# Interface mutations in a minibinder against a gammaproteobacterial globin

Target, a protozoan/cyanobacterial globin family protein from Gammaproteobacteria: MLKKCFSYCAALLLLTACATSTERTLYNKLGGEPGVEKIVTNLVQNIGHDEQIFHYFAEANVTRFKEHLAWHLCDISDGPCTYTGDTMQLIHDGMTINERDFNHMVDLLIEAMYEADVPHHIQNQLLARLAPMRKDIIYR

Starting minibinder, 68 residues: MKFSPEQKEILREFREVMRDFAKAVKKEDREMKRNGASDEERQEFKEEMLAFAKMMSLRYGADFRQAA

The two are predicted to dock like this:
Amino acid sequence: MLKKCFSYCAALLLLTACATSTERTLYNKLGGEPGVEKIVTNLVQNIGHDEQIFHYFAEANVTRFKEHLAWHLCDISDGPCTYTGDTMQLIHDGMTINERDFNHMVDLLIEAMYEADVPHHIQNQLLARLAPMRKDIIYR
Amino acid sequence: MKFSPEQKEILREFREVMRDFAKAVKKEDREMKRNGASDEERQEFKEEMLAFAKMMSLRYGADFRQAA
């Protein structure tokens, strides 16, 4: 009985420390790991039903795509992650994504965030961090 | 003009986000130059980032009006 109570106290201290240390990050404002996972899941679902851009992802490993995207979003939003996967240029090499399709994929991401109950101004913060990557994605 | 606490926070956030975005764009432009991107490619990037900044201003403006 005492040993279980001690373990609970240690777990509670770890949980409170994490909450207080991460409250200001964009990652936390996105909903942390559960929020990012929901955004990524919604995006994959939106891509899967989209006739305009699905073909870019038709041969993708969905599980790997979700994991790497969540990992990247965690890093770029100042979460407790450091993305060391392939660069955006390497990932998109040979896909030849045009401007129209890129803009449509951004719309699908915005919808994914809305469906995950991400407030509009928090969506804006994430979009601002992702925008400079456009050149690494289009016409590769 | 008297803004609500929420409106003041939206304006503060907008200024901070757009300042950090401008810094990120400048950093990326320097990297493009180091990697041999043409003047035309760098100009197109800057124009696309200005278009994005306009979109962000509209989104923050909508948030500001909704908070009134």

The site is a helical surface of the target. His120, His121, Gln123, Asn124 and Gln125 form a polar end, Leu127, Ala128, Ala131 and Pro132 a nonpolar middle, and Arg134 and Lys135 a basic end near Glu99. The starting design, which is the initial running best, meets it with two helices. All structures and outcomes here are computed, and none is measured.

## M32I/R59L

M32I/R59L within the binding region is predicted to disfavor binding. In the starting binder, Met32 rests against target Lys135, and Arg59 hydrogen-bonds to target His120, Gln123 and Asn124. A leucine side chain cannot make those bonds, a plausible cost, although the mutant has no reliable binding pose to inspect.

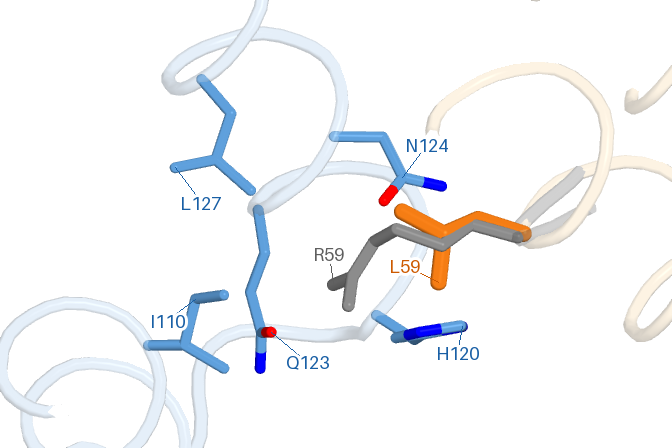
R59L overlaid on the earlier design's pose, with the old side chain gray, the new one orange, and target residues including His120, Gln123 and Asn124 blue. Each close-up shows one of several predicted models, with close polar atoms joined by dashes; some don't hold up in repeat predictions, and the text doesn't count them.

## F21Q/E28Q/M49R/R59K

F21Q/E28Q/M49R/R59K gives a looser predicted binder than the running best. Binder Phe21 and Met49 originally cover target Ala131 and Pro132, where polar replacements probably fit poorly. Gln28 also lacks the charge that pairs with target Lys135, and Lys59 offers fewer hydrogen-bond donors than arginine. The new contacts are uncertain.

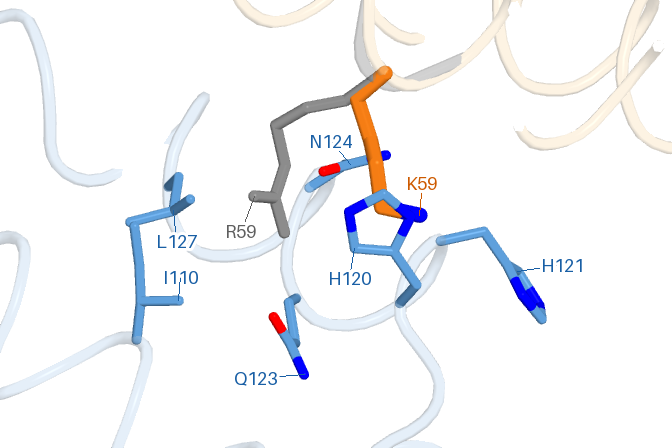
R59K overlaid on the earlier pose, near target His120, Gln123 and Asn124.

## E13Y/R59S/Y60N/D63Y

The E13Y/R59S/Y60N/D63Y mutant is expected to bind less strongly than the running best. All four positions face the polar end, where binder Glu13 hydrogen-bonds to target Gln125 and binder Asp63 to target His120. Changing so many side-chain lengths may dismantle this network, but the mutant cannot be placed with confidence.

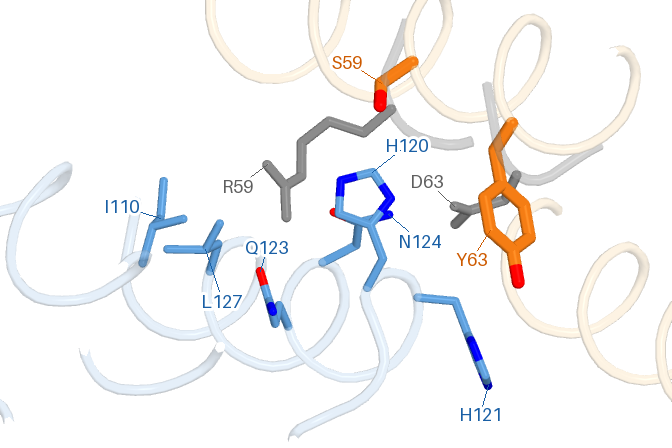
R59S and D63Y overlaid on the earlier pose, near target His120, His121 and Asn124.

## E28R/F45Y/Y60F/D63E

E28R/F45Y/Y60F/D63E yields a binder modelled to grip the target less firmly. Arg28 replaces the salt-bridge partner of target Lys135 with a like charge, and Tyr45 adds a hydroxyl to a ring that lies against target Pro132. The other mutations alter side chains touching target Asn124 and His120. No dependable pose emerges, and the effects cannot be separated.

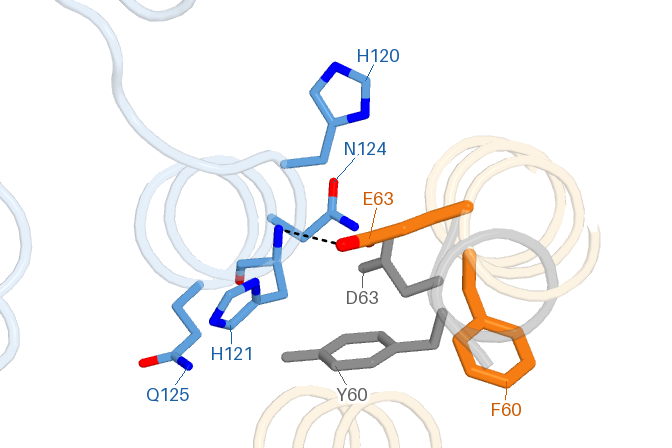
D63E and Y60F beside target His120, His121, Asn124 and Gln125.

## E28R/M56K/Y60S/D63E

E28R/M56K/Y60S/D63E pushes predicted binding downward. Binder Met56 and Tyr60 both lean on target Asn124, so charging one and shortening the other may weaken that packing. Arg28 could again repel target Lys135, though the mutant's placement is unresolved.

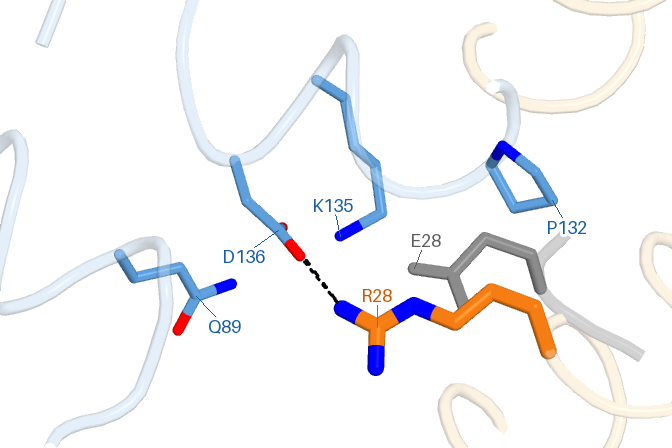
E28R beside target Pro132, Lys135 and Asp136.

## E28G/E48S

For the E28G/E48S mutant, the interface is predicted to bind far better. The salt bridges from binder Glu28 to target Lys135 and from binder Glu48 to target Arg134 disappear, but binder Glu31 and Glu44, respectively, take them over. Gly28 only grazes the lysine, while Ser48 hydrogen-bonds to the arginine and removes a negative charge near target Glu99. Thinning the acidic cluster plausibly eases repulsion while keeping both basic residues paired. This mutant becomes the running best.

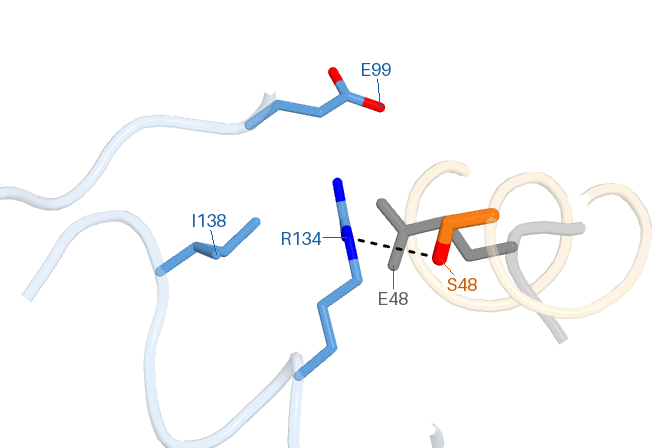
E48S beside target Glu99, Arg134 and Ile138.

## G28D/E44D/S48Q/Y60L

G28D/E44D/S48Q/Y60L is computed to disfavor binding. Asp28 pairs with target Lys135 while binder Glu31 loses that bridge. Asp44 keeps the bridge to target Arg134, but Gln48 lacks the serine's hydrogen bond to it. Leu60 touches target His121 instead of Asn124, and binder Glu13 shifts its hydrogen bond from target Gln125 to His121. Any of these exchanges could contribute.

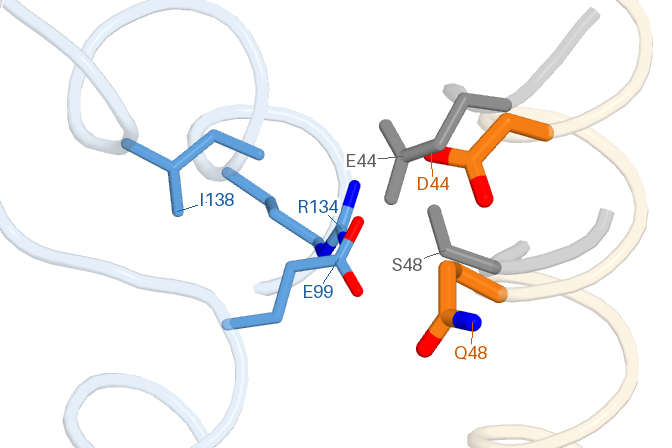
E44D and S48Q beside target Glu99, Arg134 and Ile138.

## A24G/G28S/F45I/M55I

A24G/G28S/F45I/M55I gives a far looser predicted binder than the running best. Binder Ala24 and Phe45 both contact target Pro132 beforehand, whereas Met55 has no steady partner. Glycine and the branched isoleucines could disturb this packing or the helices themselves, but there is no trustworthy pose to check.

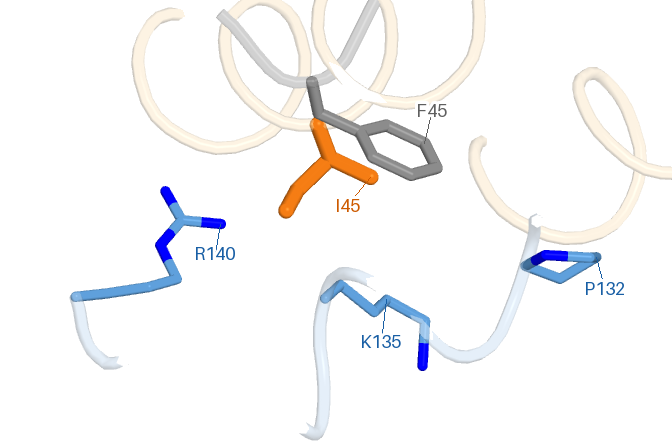
F45I beside target Pro132, Lys135 and Arg140.

## F45H

The F45H mutant is expected to bind much less strongly than the running best. Binder Phe45 lies against target Pro132 and Lys135, and with histidine the complex has no well-defined arrangement. In this sequence background, the smaller, more polar ring apparently cannot replace that packing.

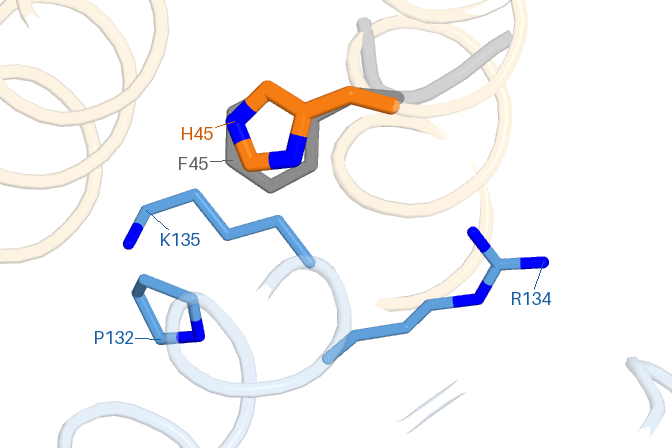
F45H overlaid on the earlier pose, near target Pro132, Arg134 and Lys135.

## F45M/R59L

F45M/R59L yields a binder modelled to grip far less firmly. A flexible chain replaces the ring against target Pro132, and Leu59 gives up the side-chain hydrogen bonds at the polar end. Both regions may suffer, although the new contacts cannot be assigned.

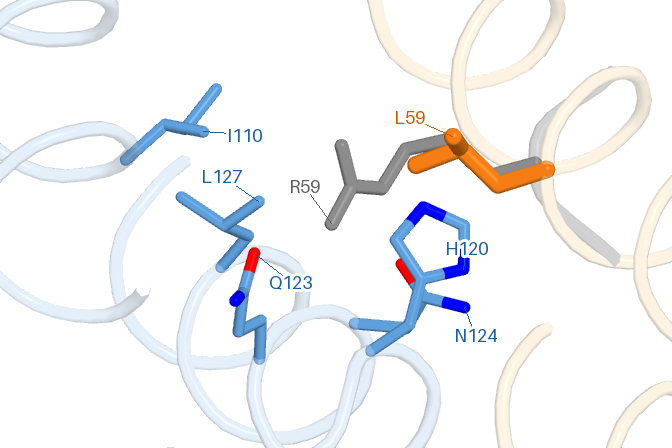
R59L overlaid on the earlier pose, near target His120, Gln123 and Asn124.

## E13S/F21V/G28K/E44K

E13S/F21V/G28K/E44K pushes predicted binding sharply downward. Ser13 and Val21 shorten side chains that reach target Gln125 and Pro132, respectively. Lys28 adds positive charge near target Lys135, and Lys44 reverses the charge paired with target Arg134. With the pose uncertain, lost packing and repulsion remain inferences.

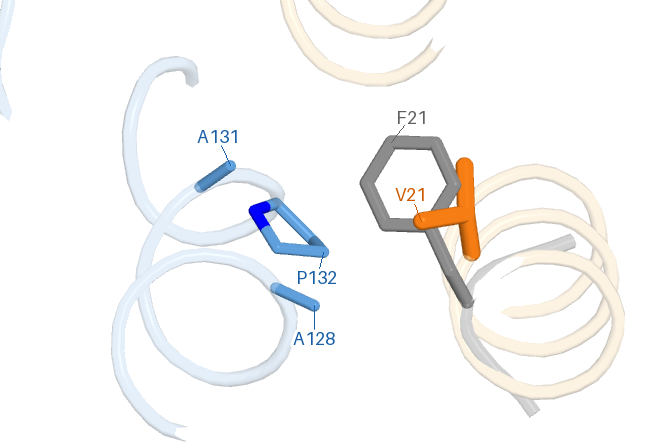
F21V overlaid on the earlier pose, near target Ala128, Ala131 and Pro132.

## A24W

For the A24W mutant, the interface is predicted to bind worse. Binder Ala24 sits against target Pro132, whereas tryptophan reaches target Ile76 and Arg129, and binder Asp20 gains a salt bridge to that arginine. Meanwhile, binder Arg59 and Asp63 lose their packing against target His120. The bulky ring may shift the binder at the expense of the polar end.

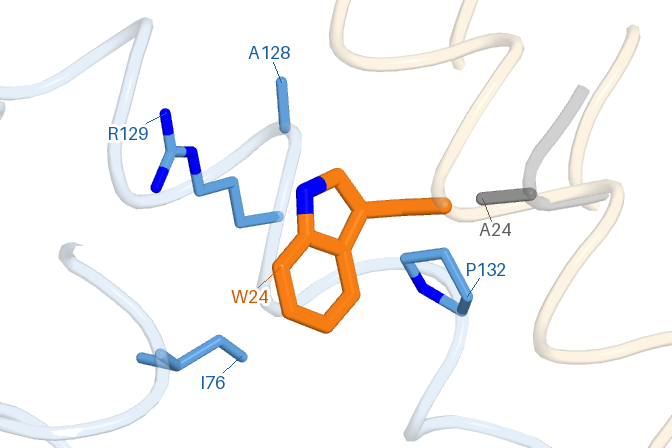
A24W beside target Ile76, Arg129 and Pro132.

## G28E

G28E is computed to disfavor binding. The restored glutamate bridges to target Lys135 but lies near the like-charged target Asp136, and binder Glu31 loses its own bridge. This reversion isolates a benefit of glycine over glutamate, and suggests that a salt bridge adds little when it merely displaces another.

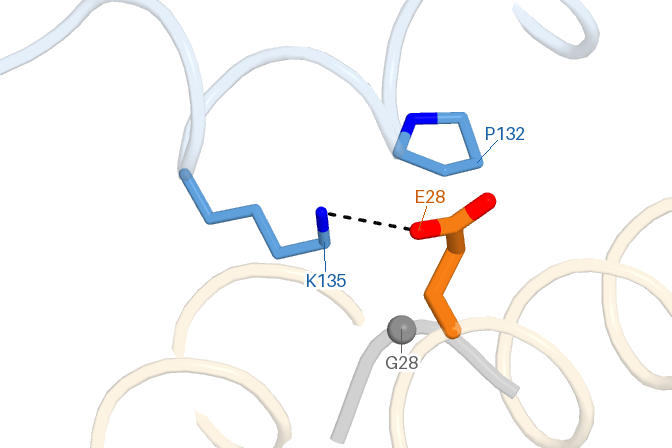
G28E beside target Pro132 and Lys135.

## F45D/R59E

F45D/R59E gives a much looser predicted binder than the running best. Asp45 removes the ring that meets target Pro132 and Lys135, and Glu59 cannot donate hydrogen bonds as arginine does at the polar end. Either loss could matter, and no convincing pose is found.

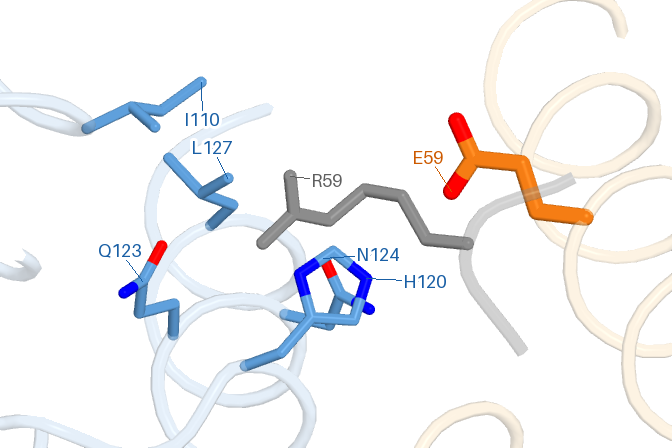
R59E beside target His120, Gln123 and Asn124.

## M56L

The M56L mutant is expected to bind more strongly than the running best. Leu56 keeps the methionine's contact with target Asn124, and binder Glu13 gains a hydrogen bond to target His121. The less flexible leucine may pack at lower entropic cost, but the contacts do not clearly explain the gain. M56L is carried forward with E28G/E48S.

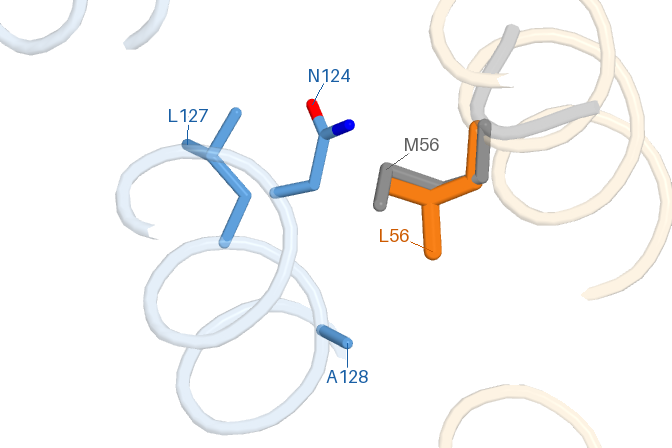
M56L beside target Asn124, Leu127 and Ala128.

## E13D/F52Y/R59E/Y60F

E13D/F52Y/R59E/Y60F yields a binder modelled to grip much less firmly. Binder Phe52 covers target Leu127, Ala128 and Ala131, whose side chains offer no partner for a tyrosine hydroxyl. At the polar end, Asp13 has less reach, Glu59 reverses a charge and Phe60 drops a hydroxyl. The pose is unreliable, and no single cause can be assigned.

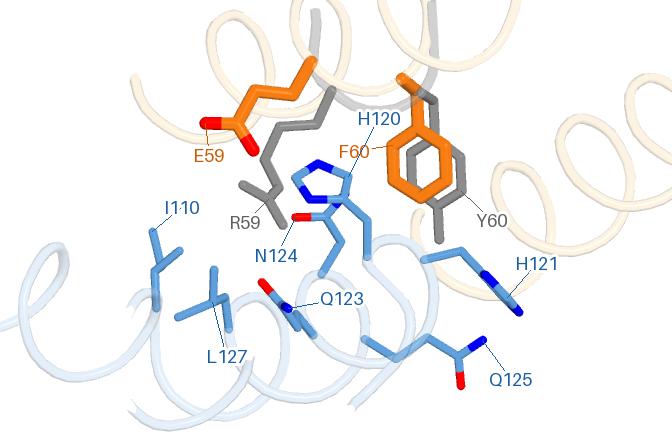
R59E and Y60F beside target His120, Gln123 and Asn124.

## I10L/V17T/F45H/S57G

I10L/V17T/F45H/S57G pushes predicted binding upward. Leu10 gains packing against target His121, as does binder Asp63. Thr17, like valine, only brushes target Gln125 and Ala128, and binder position 57 still has no steady contact. His45 keeps target Lys135 but leaves Pro132, which binder Ala24 now touches.

F45H alone is strongly unfavorable in the earlier background, so its effect appears to depend on the accompanying mutations or on Leu56. None of the four can be credited individually, and all are carried forward.

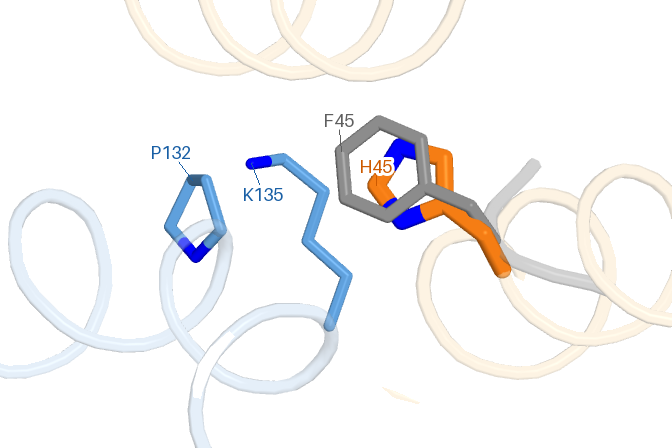
F45H beside target Pro132 and Lys135.

## I10L/V17T/E28G/F45H/E48S/M56L/S57G

The overall best design combines these mutations. It has a confidently modelled interface and is predicted to bind far better than the start.

Final sequence: MKFSPEQKELLREFRETMRDFAKAVKKGDREMKRNGASDEERQEHKESMLAFAKMLGLRYGADFRQAA

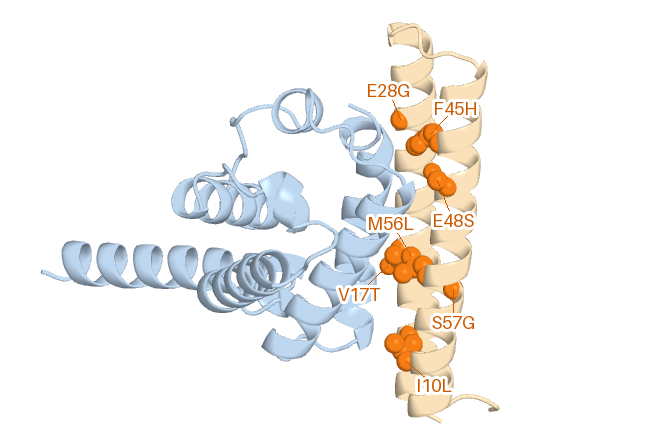
The final complex, with the target pale blue, the binder pale orange, and side chains that differ from the start as orange spheres.

## What the predictions favor

At the target's polar end, the predictions favor hydrogen-bonding side chains on the binder: Arg59 for target His120, Gln123 and Asn124, Asp63 for His120 and Asn124, and Glu13 for His121 and Gln125. Binder Leu10, Leu56 and Tyr60 supply the surrounding packing. Every mutant replacing Arg59 fares worse, though each carries other mutations too.

Across the middle, they favor nonpolar cover from binder Phe21, Met49 and Phe52, with a small alanine at position 24. Binder position 45 accommodates phenylalanine or, depending on context, histidine.

At the basic end, they favor binder Glu31 paired with target Lys135, binder Glu44 and Ser48 engaging target Arg134, and glycine at binder position 28. The binder changes to avoid are a charge at 28, a bulky ring at 24 and, on the evidence of combined mutations, polar groups over the nonpolar middle or the loss of Arg59.